Scientist: Our target is HigB, the toxin of a toxin-antitoxin system from Pseudomonadota, and the binder is a nanobody.

Target sequence: MILNFKNKDLRDFFQTGKSSKIAPDLQKRIMGRLDVLDQINNLAELKSVPGFKFHSLNGFDPTRYTIHVNGPWCITFEFSEGDVAQVDLEQYH

Starting nanobody: EVQLVESGGGLVQPGGSLTLSCAASGSIYSIDTLAWYRQAPGKKRELVAEISSGGSTYYMDSVKGRFTISRDNAKNSVYLQMNSLRAEDTAVYYCAALIFVPGGGAGVHWGQGTLVTVSS

The two are predicted to dock like this:
């Protein structure tokens, strides 16, 4: 379950299904990815989702993880005891 | 309901070729990413290749140059052309897709698997 967001615009989008801040061509893919993150019970489930390119990011405490959206765009997050937290939308080059 | 069905597996000699096919059917709004995974006996399932809705591809290192993934969006189908097959390619191959269903939700769907055996 997603407990909270680091990115307020992403939170509002997840809660309402609408956003003026997120590019229209990314919105469907982002919502689908958030839906999957909200449903997982453990991180291993993300290793088998087509297109996610799931991996951890070095240098964070607690550990942050990333899944791919499109081009340079990724969703990043923390994970603890079945819950996803501090969800963000980032450009990653 | 959504169903993925693979076909094209079989027994082939080293150096041979096979084409795997997978068709998705049922209540589908759209398909994000289609992928092929494989699982050899005693090993974890691993991503072999994937193709996005826009046509971008990914291949695991050991199959680059030998395998080609393609998709036919009109048929909701994905293909894996496997050339120069090796004994280590022996596995059950699974089709998987991230699919949006009518009414908004997204989820991962899997086929039943098709066995590929590479043996002399």
């Amino acid at each position: 379950m997603i407990l909270n967001f680091k990115n307020k615009d992403l939170r509002d989008f997840f809660q309402t299904g609408k956003s003026s801040k997120i590019a229209p061509d990314l919105q469907k893919r982002i919502m689908g990815r958030l839906d999957v993150l909200d449903q997982i019970n453990n991180l291993a489930e993300l290793k088998s989702v087509p297109g996610f390119k799931f991996h951890s990011l070095n240098g964070f405490d607690p550990t942050r993880y990333t899944i791919h959206v499109n081009g340079p765009w990724c969703i990043t997050f923390e994970f603890s005891e079945g819950d996803v937290a501090q969800v963000d939308l980032e450009q990653y080059h | 309901e959504v169903q993925l069905v693979e076909s094209g597996g079989g027994l082939v000699q080293p150096g041979g070729s096979l084409t795997l096919s997978c068709a998705a059917s049922g209540s589908i709004y759209s398909i994000d990413t289609l992928a092929w995974y494989r699982q050899a006996p005693g090993k974890k399932r691993e991503l072999v290749a994937e193709i996005s809705s826009g046509g971008s591809t990914y291949y695991m290192d050991s199959v680059k140059g030998r395998f080609t993934i393609s998709r036919d969006n009109a048929k909701n189908s994905v293909y894996l052309q496997m050339n120069s097959l090796r004994a280590e390619d022996t596995a059950v191959y699974y089709c998987a897709a991230l699919i949006f269903v009518p009414g908004g939700g997204a989820g991962v769907h899997w086929g039943q698997g098709t066995l590929v055996t590479v043996s002399s």

Where is the binding site?

Colleague: It spans a helical stretch of the target, including K28, R29, G32 and R33, and a neighbouring loop around P50 and G51. Numbering runs sequentially along each chain. All structures and binding effects here are predicted, not measured. Each candidate is compared with its parent, the best design so far.

Scientist: What's the verdict on F100K, in CDR3?

Colleague: Unfavourable, with much weaker predicted binding. F100 rests against target K28 and G32, and with lysine no reliable complex emerges. Trading an aromatic ring for a positive charge beside K28 probably costs packing and adds repulsion.

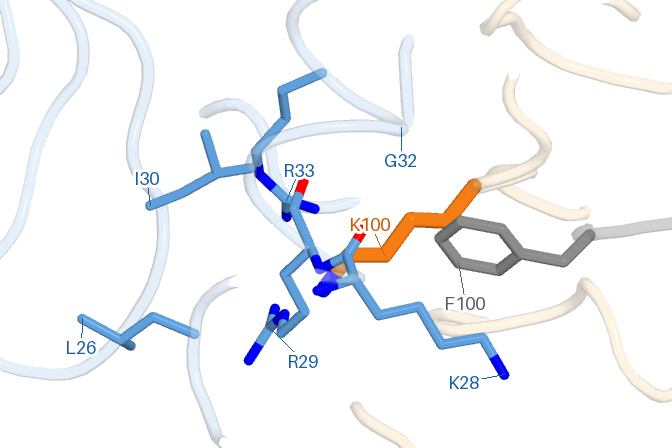
F100K overlaid on the parent's pose, with the old side chain gray, the new one orange, and target residues including K28 and G32 blue. Throughout, dashed lines are the polar contacts of just the one model drawn; a bond that most other predictions lack is treated as absent in the text.

Scientist: Predict how A96V, at the base of CDR3, affects complex formation.

Colleague: It's predicted to be strongly disfavoured. A96 only grazes target P50, yet valine leaves the binder's placement uncertain. There may be no room for a branched side chain.

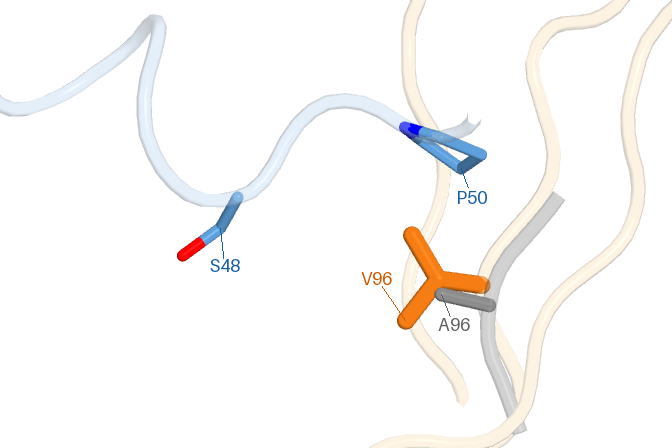
A96V with target S48 and P50.

Scientist: Does A35L, in CDR1, improve complementarity?

Colleague: No, modelled binding worsens sharply. A35 sits against target P50, and the leucine version finds no convincing fit. The extra bulk probably pushes that loop away.

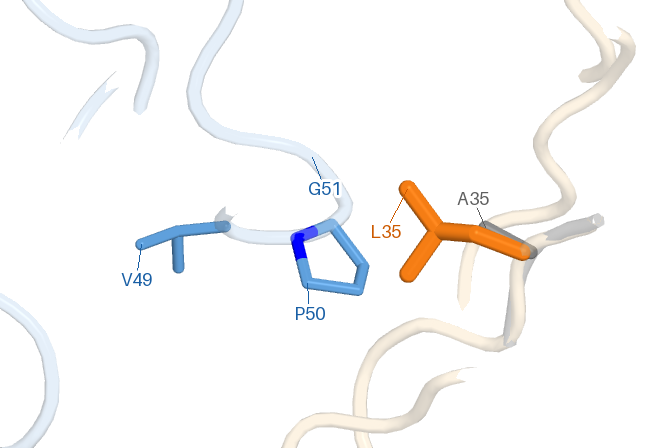
A35L on the parent's pose, with target V49, P50 and G51.

Scientist: Is binding better or worse with D32E in CDR1 plus G105Y in CDR3?

Colleague: Far worse, by prediction, with no dependable pose. Binder D32 forms salt bridges with target R29 and R33, while G105 brushes target D35. The longer acid could misalign those bridges, or tyrosine could crowd the helix; the pair doesn't tell us which.

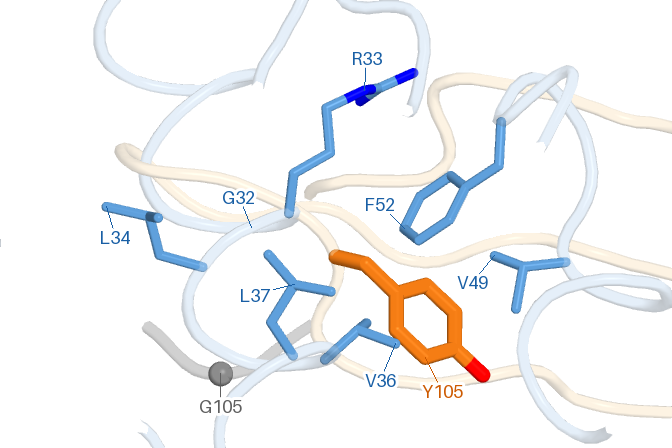
G105Y on the parent's pose, with target G32, R33 and V36.

Scientist: What's the verdict on L98Y, in CDR3?

Colleague: Unfavourable: expected binding drops steeply. L98 lightly touches target R33, V36, P50 and F52, between helix and loop. Tyrosine gives no settled complex, perhaps being too large and polar for that mostly hydrophobic space.

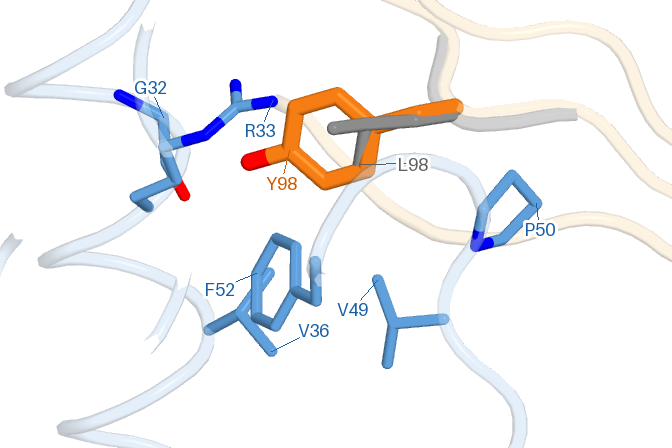
L98Y on the parent's pose, with target R33, V36, P50 and F52.

Scientist: What does G105R, in CDR3, do to complex formation?

Colleague: It's predicted to favour it. Where glycine hardly reaches target D35, arginine lies against D35 and D38 and forms salt bridges with both. Its length and positive charge appear to suit this acidic patch. This candidate becomes the parent.

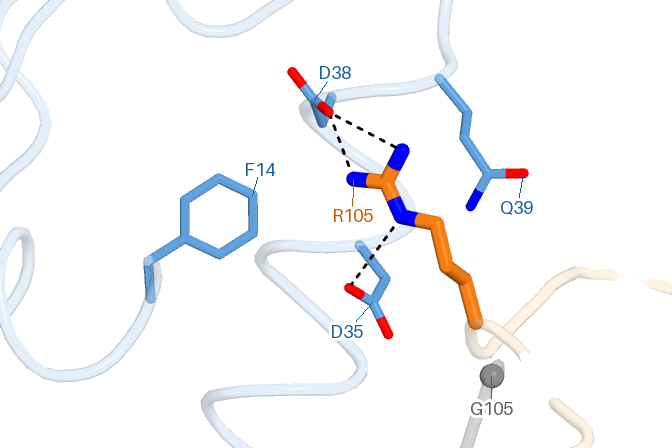
G105R with target F14, D35, D38 and Q39.

Scientist: Do R105K and A106L together improve CDR3's fit?

Colleague: No, computed binding is far weaker, and the pose is uncertain. In the parent, R105 bridges the two acids, while A106 nestles against target G32 and makes backbone hydrogen bonds to D35 and Q39. Lysine might bridge less well, or leucine might lift the loop off the helix.

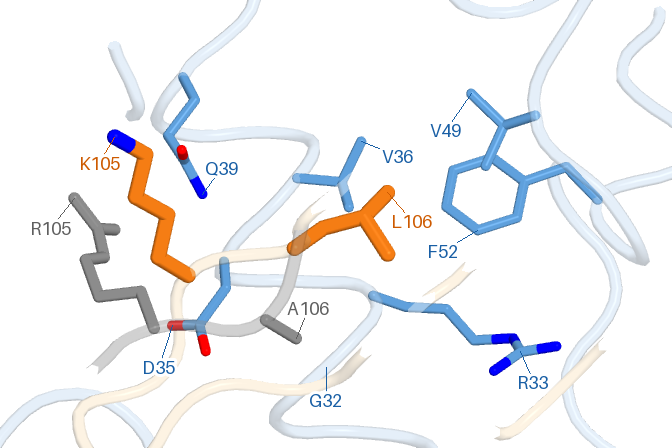
R105K and A106L on the parent's pose, with target G32, D35 and Q39.

Scientist: Tell me whether D32W, in CDR1, binds better or worse than the parent.

Colleague: Much worse, in the prediction, with no credible docking. Tryptophan cannot replace the aspartate's salt bridges to target R29 and R33, and its bulk may add to the damage.

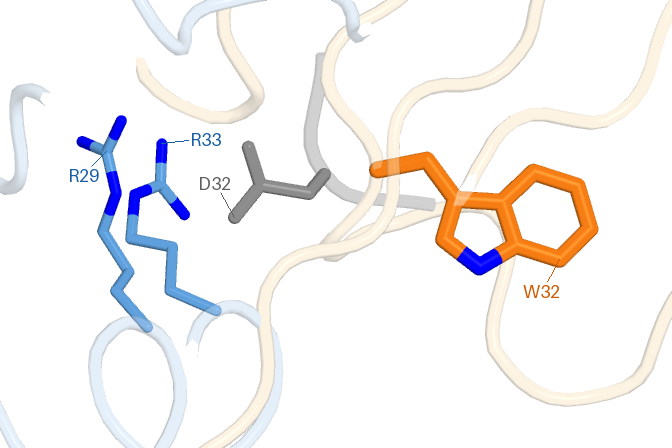
D32W on the parent's pose, with target R29 and R33.

Scientist: And the verdict on T33G, next door?

Colleague: Unfavourable, with far weaker modelled binding. T33 packs against target P50 and G51, whereas glycine only skims P50. Binder V108 also loses its contact with P50. Binder S53 gains a hydrogen bond to target R29, and binder A96 settles against P50, but these apparently don't compensate.

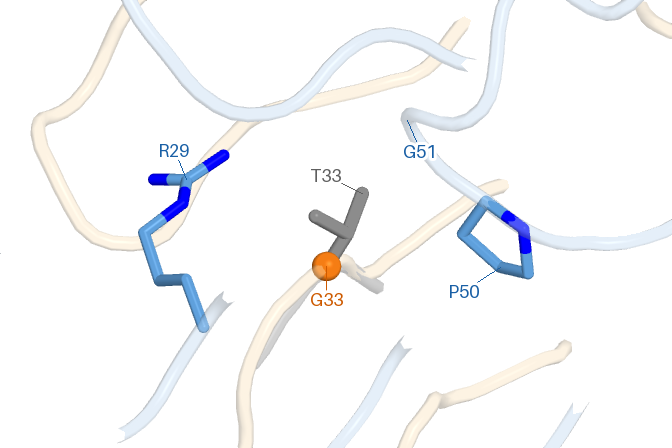
T33G with target R29, P50 and G51.

Scientist: Predict the outcome of T33S.

Colleague: Complex formation is predicted to be disfavoured, though less severely. Serine keeps the packing against target P50 but not G51, and binder V108 again loses P50. Since the hydroxyl remains, threonine's methyl group seems to matter.

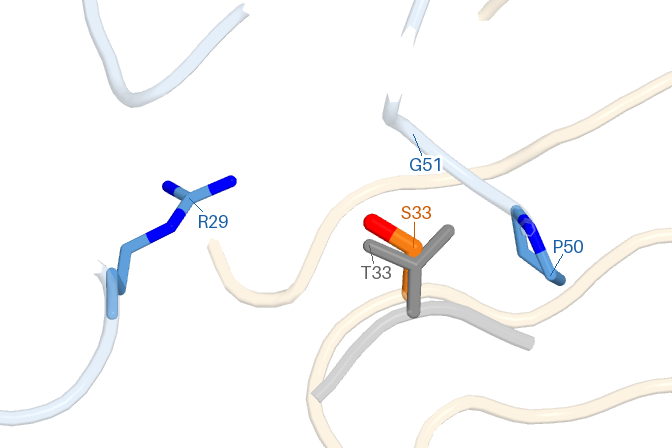
T33S with target R29, P50 and G51.

Scientist: Does F100K improve complementarity now that the parent carries R105?

Colleague: No, predicted binding worsens. This time the complex holds together, possibly anchored by R105, but lysine makes no lasting contact in place of the ring's packing against target K28 and G32. Binder S30 also loses its hydrogen bond to K28.

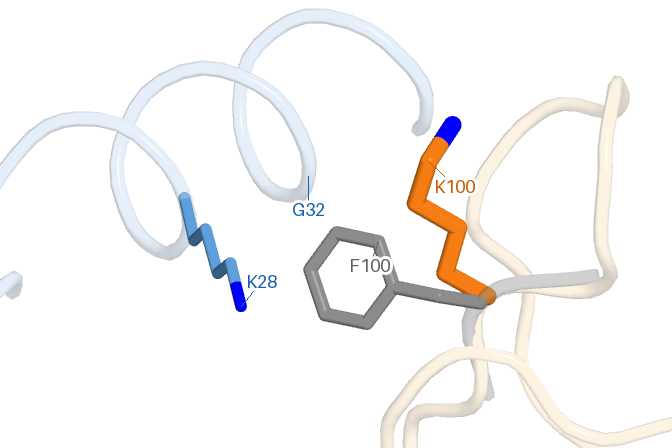
F100K with target K28 and G32.

Scientist: Better or worse with Y29A in CDR1 and A106L in CDR3?

Colleague: Far worse, as modelled, with no trustworthy placement. The pair removes a ring that brushes target K28 and adds bulk where A106 meets target G32. Both candidates containing A106L fare badly, but neither isolates it.

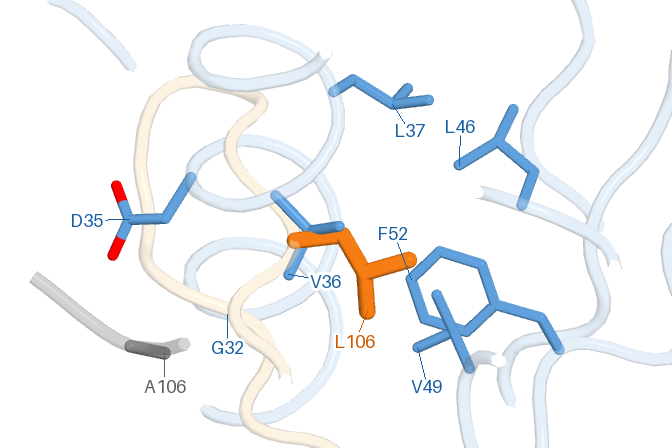
A106L on the parent's pose, with target G32, D35 and V36.

Scientist: What's the verdict on D32K with A106N?

Colleague: Unfavourable: predicted binding falls sharply, and no clear pose remains. Lysine puts a positive charge where the binder's aspartate pairs with target R29 and R33, while asparagine enlarges the residue facing target G32. Either could be responsible.

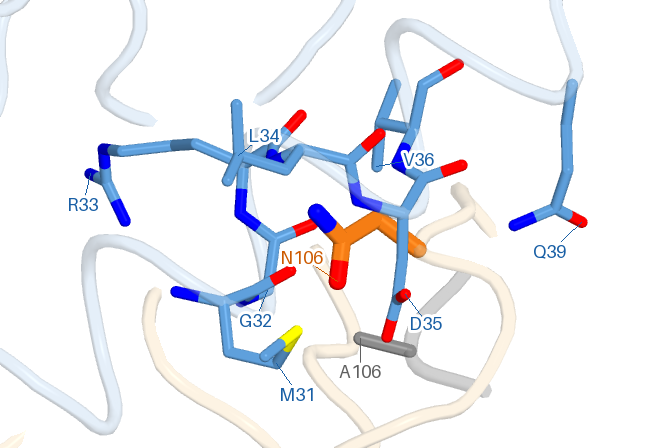
A106N on the parent's pose, with target G32, R33, D35 and Q39.

Scientist: Then predict the effect of A106N alone.

Colleague: Complex formation is expected to be strongly disfavoured, so this change is enough to unsettle the pose. Target G32 has no side chain, which lets alanine approach closely. Asparagine probably prevents that, disrupting the backbone hydrogen bonds to target D35 and Q39.

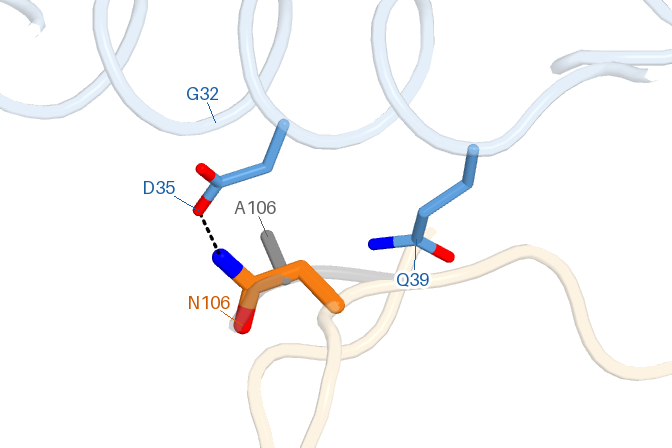
A106N with target G32, D35 and Q39.

Scientist: Does S53D, in CDR2, improve complementarity?

Colleague: Yes, predicted binding improves. Serine has no consistent partner, but aspartate forms a salt bridge with target R29. Binder D32 gives up R29 and keeps target R33, so each arginine may benefit from having its own acid. This is the new parent.

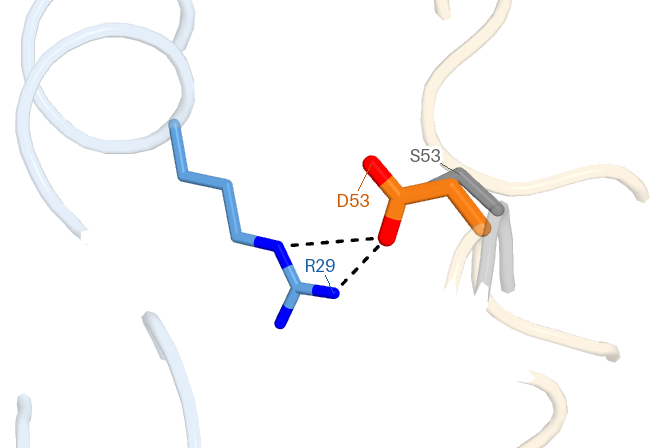
S53D with target R29.

Scientist: Tell me whether T33N, in CDR1, leaves binding better or worse.

Colleague: Worse, by prediction. Asparagine still packs against target P50 and G51, binder D32 regains target R29, and framework Y37 gains a hydrogen bond to target S48's backbone. But binder V108 loses P50, which may outweigh those gains.

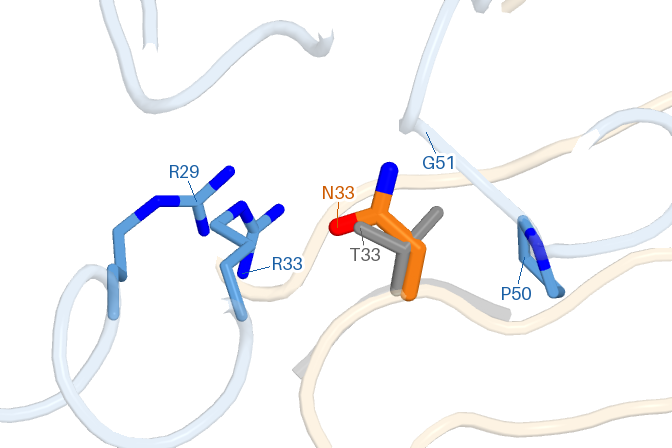
T33N with target R29, R33, P50 and G51.

Scientist: What's the verdict on S52D in CDR2 with P102I in CDR3?

Colleague: Favourable: modelled binding improves. S52 scarcely meets target R29, whereas D52 forms a salt bridge with it, and binder Y37 gains the hydrogen bond to target S48's backbone. Neither proline nor isoleucine at 102 holds a target contact. The added bridge is a plausible cause, but an effect on CDR3's shape can't be excluded. Both changes carry forward.

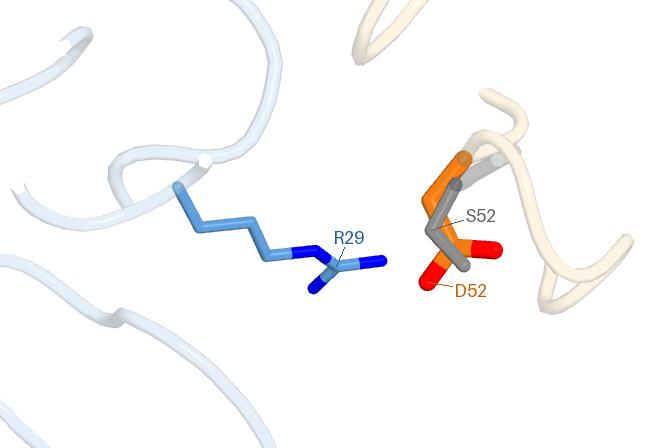
S52D with target R29.

Scientist: Predict the outcome of T33N on this parent.

Colleague: Complex formation is predicted to be strongly disfavoured. Asparagine again keeps the contacts with target P50 and G51 while binder V108 loses P50, as with every replacement tried for T33. The contacts don't fully explain the larger penalty here.

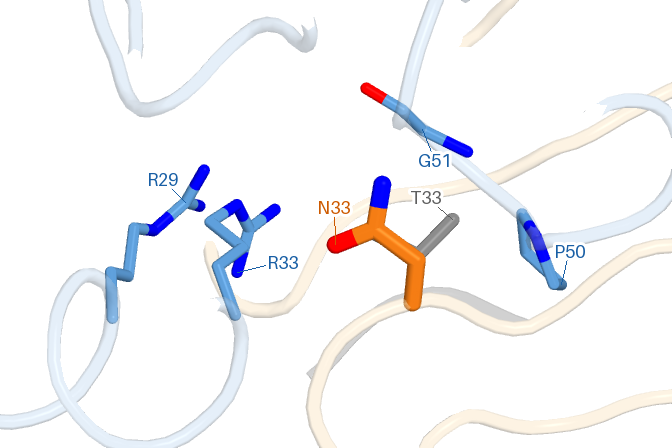
T33N with target R29, R33, P50 and G51.

Scientist: Which candidate is best overall?

Colleague: The one carrying S52D, S53D, P102I and G105R. It is predicted to bind far better than the start, with a confidently modelled interface.

Final nanobody: EVQLVESGGGLVQPGGSLTLSCAASGSIYSIDTLAWYRQAPGKKRELVAEIDDGGSTYYMDSVKGRFTISRDNAKNSVYLQMNSLRAEDTAVYYCAALIFVIGGRAGVHWGQGTLVTVSS

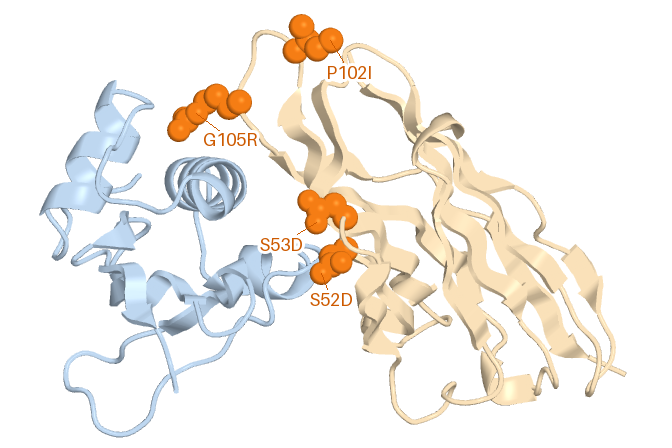
The whole final complex, with the target pale blue, the binder pale orange and side chains that differ from the start as orange spheres.

Scientist: So what does this target want from a binder?

Colleague: The predictions favour matched charges around a snug centre. Aspartates at binder positions 32, 52 and 53 meet target R33 and R29, and arginine at 105 reaches target D35 and D38. Aromatic F100 covers target K28 and G32, with binder Y29 and S30 also engaging K28. Binder T33, A35 and V108 enclose target P50, binder E50 hydrogen-bonds to target G51's backbone, and framework Y37 and W110 rest on target S48.

They also favour keeping threonine at binder position 33, leucine at 98 and small alanines at 35, 96 and 106. The changes to avoid are extra bulk at those close-fitting positions, loss of the acid at 32, and lysine in place of the ring at 100.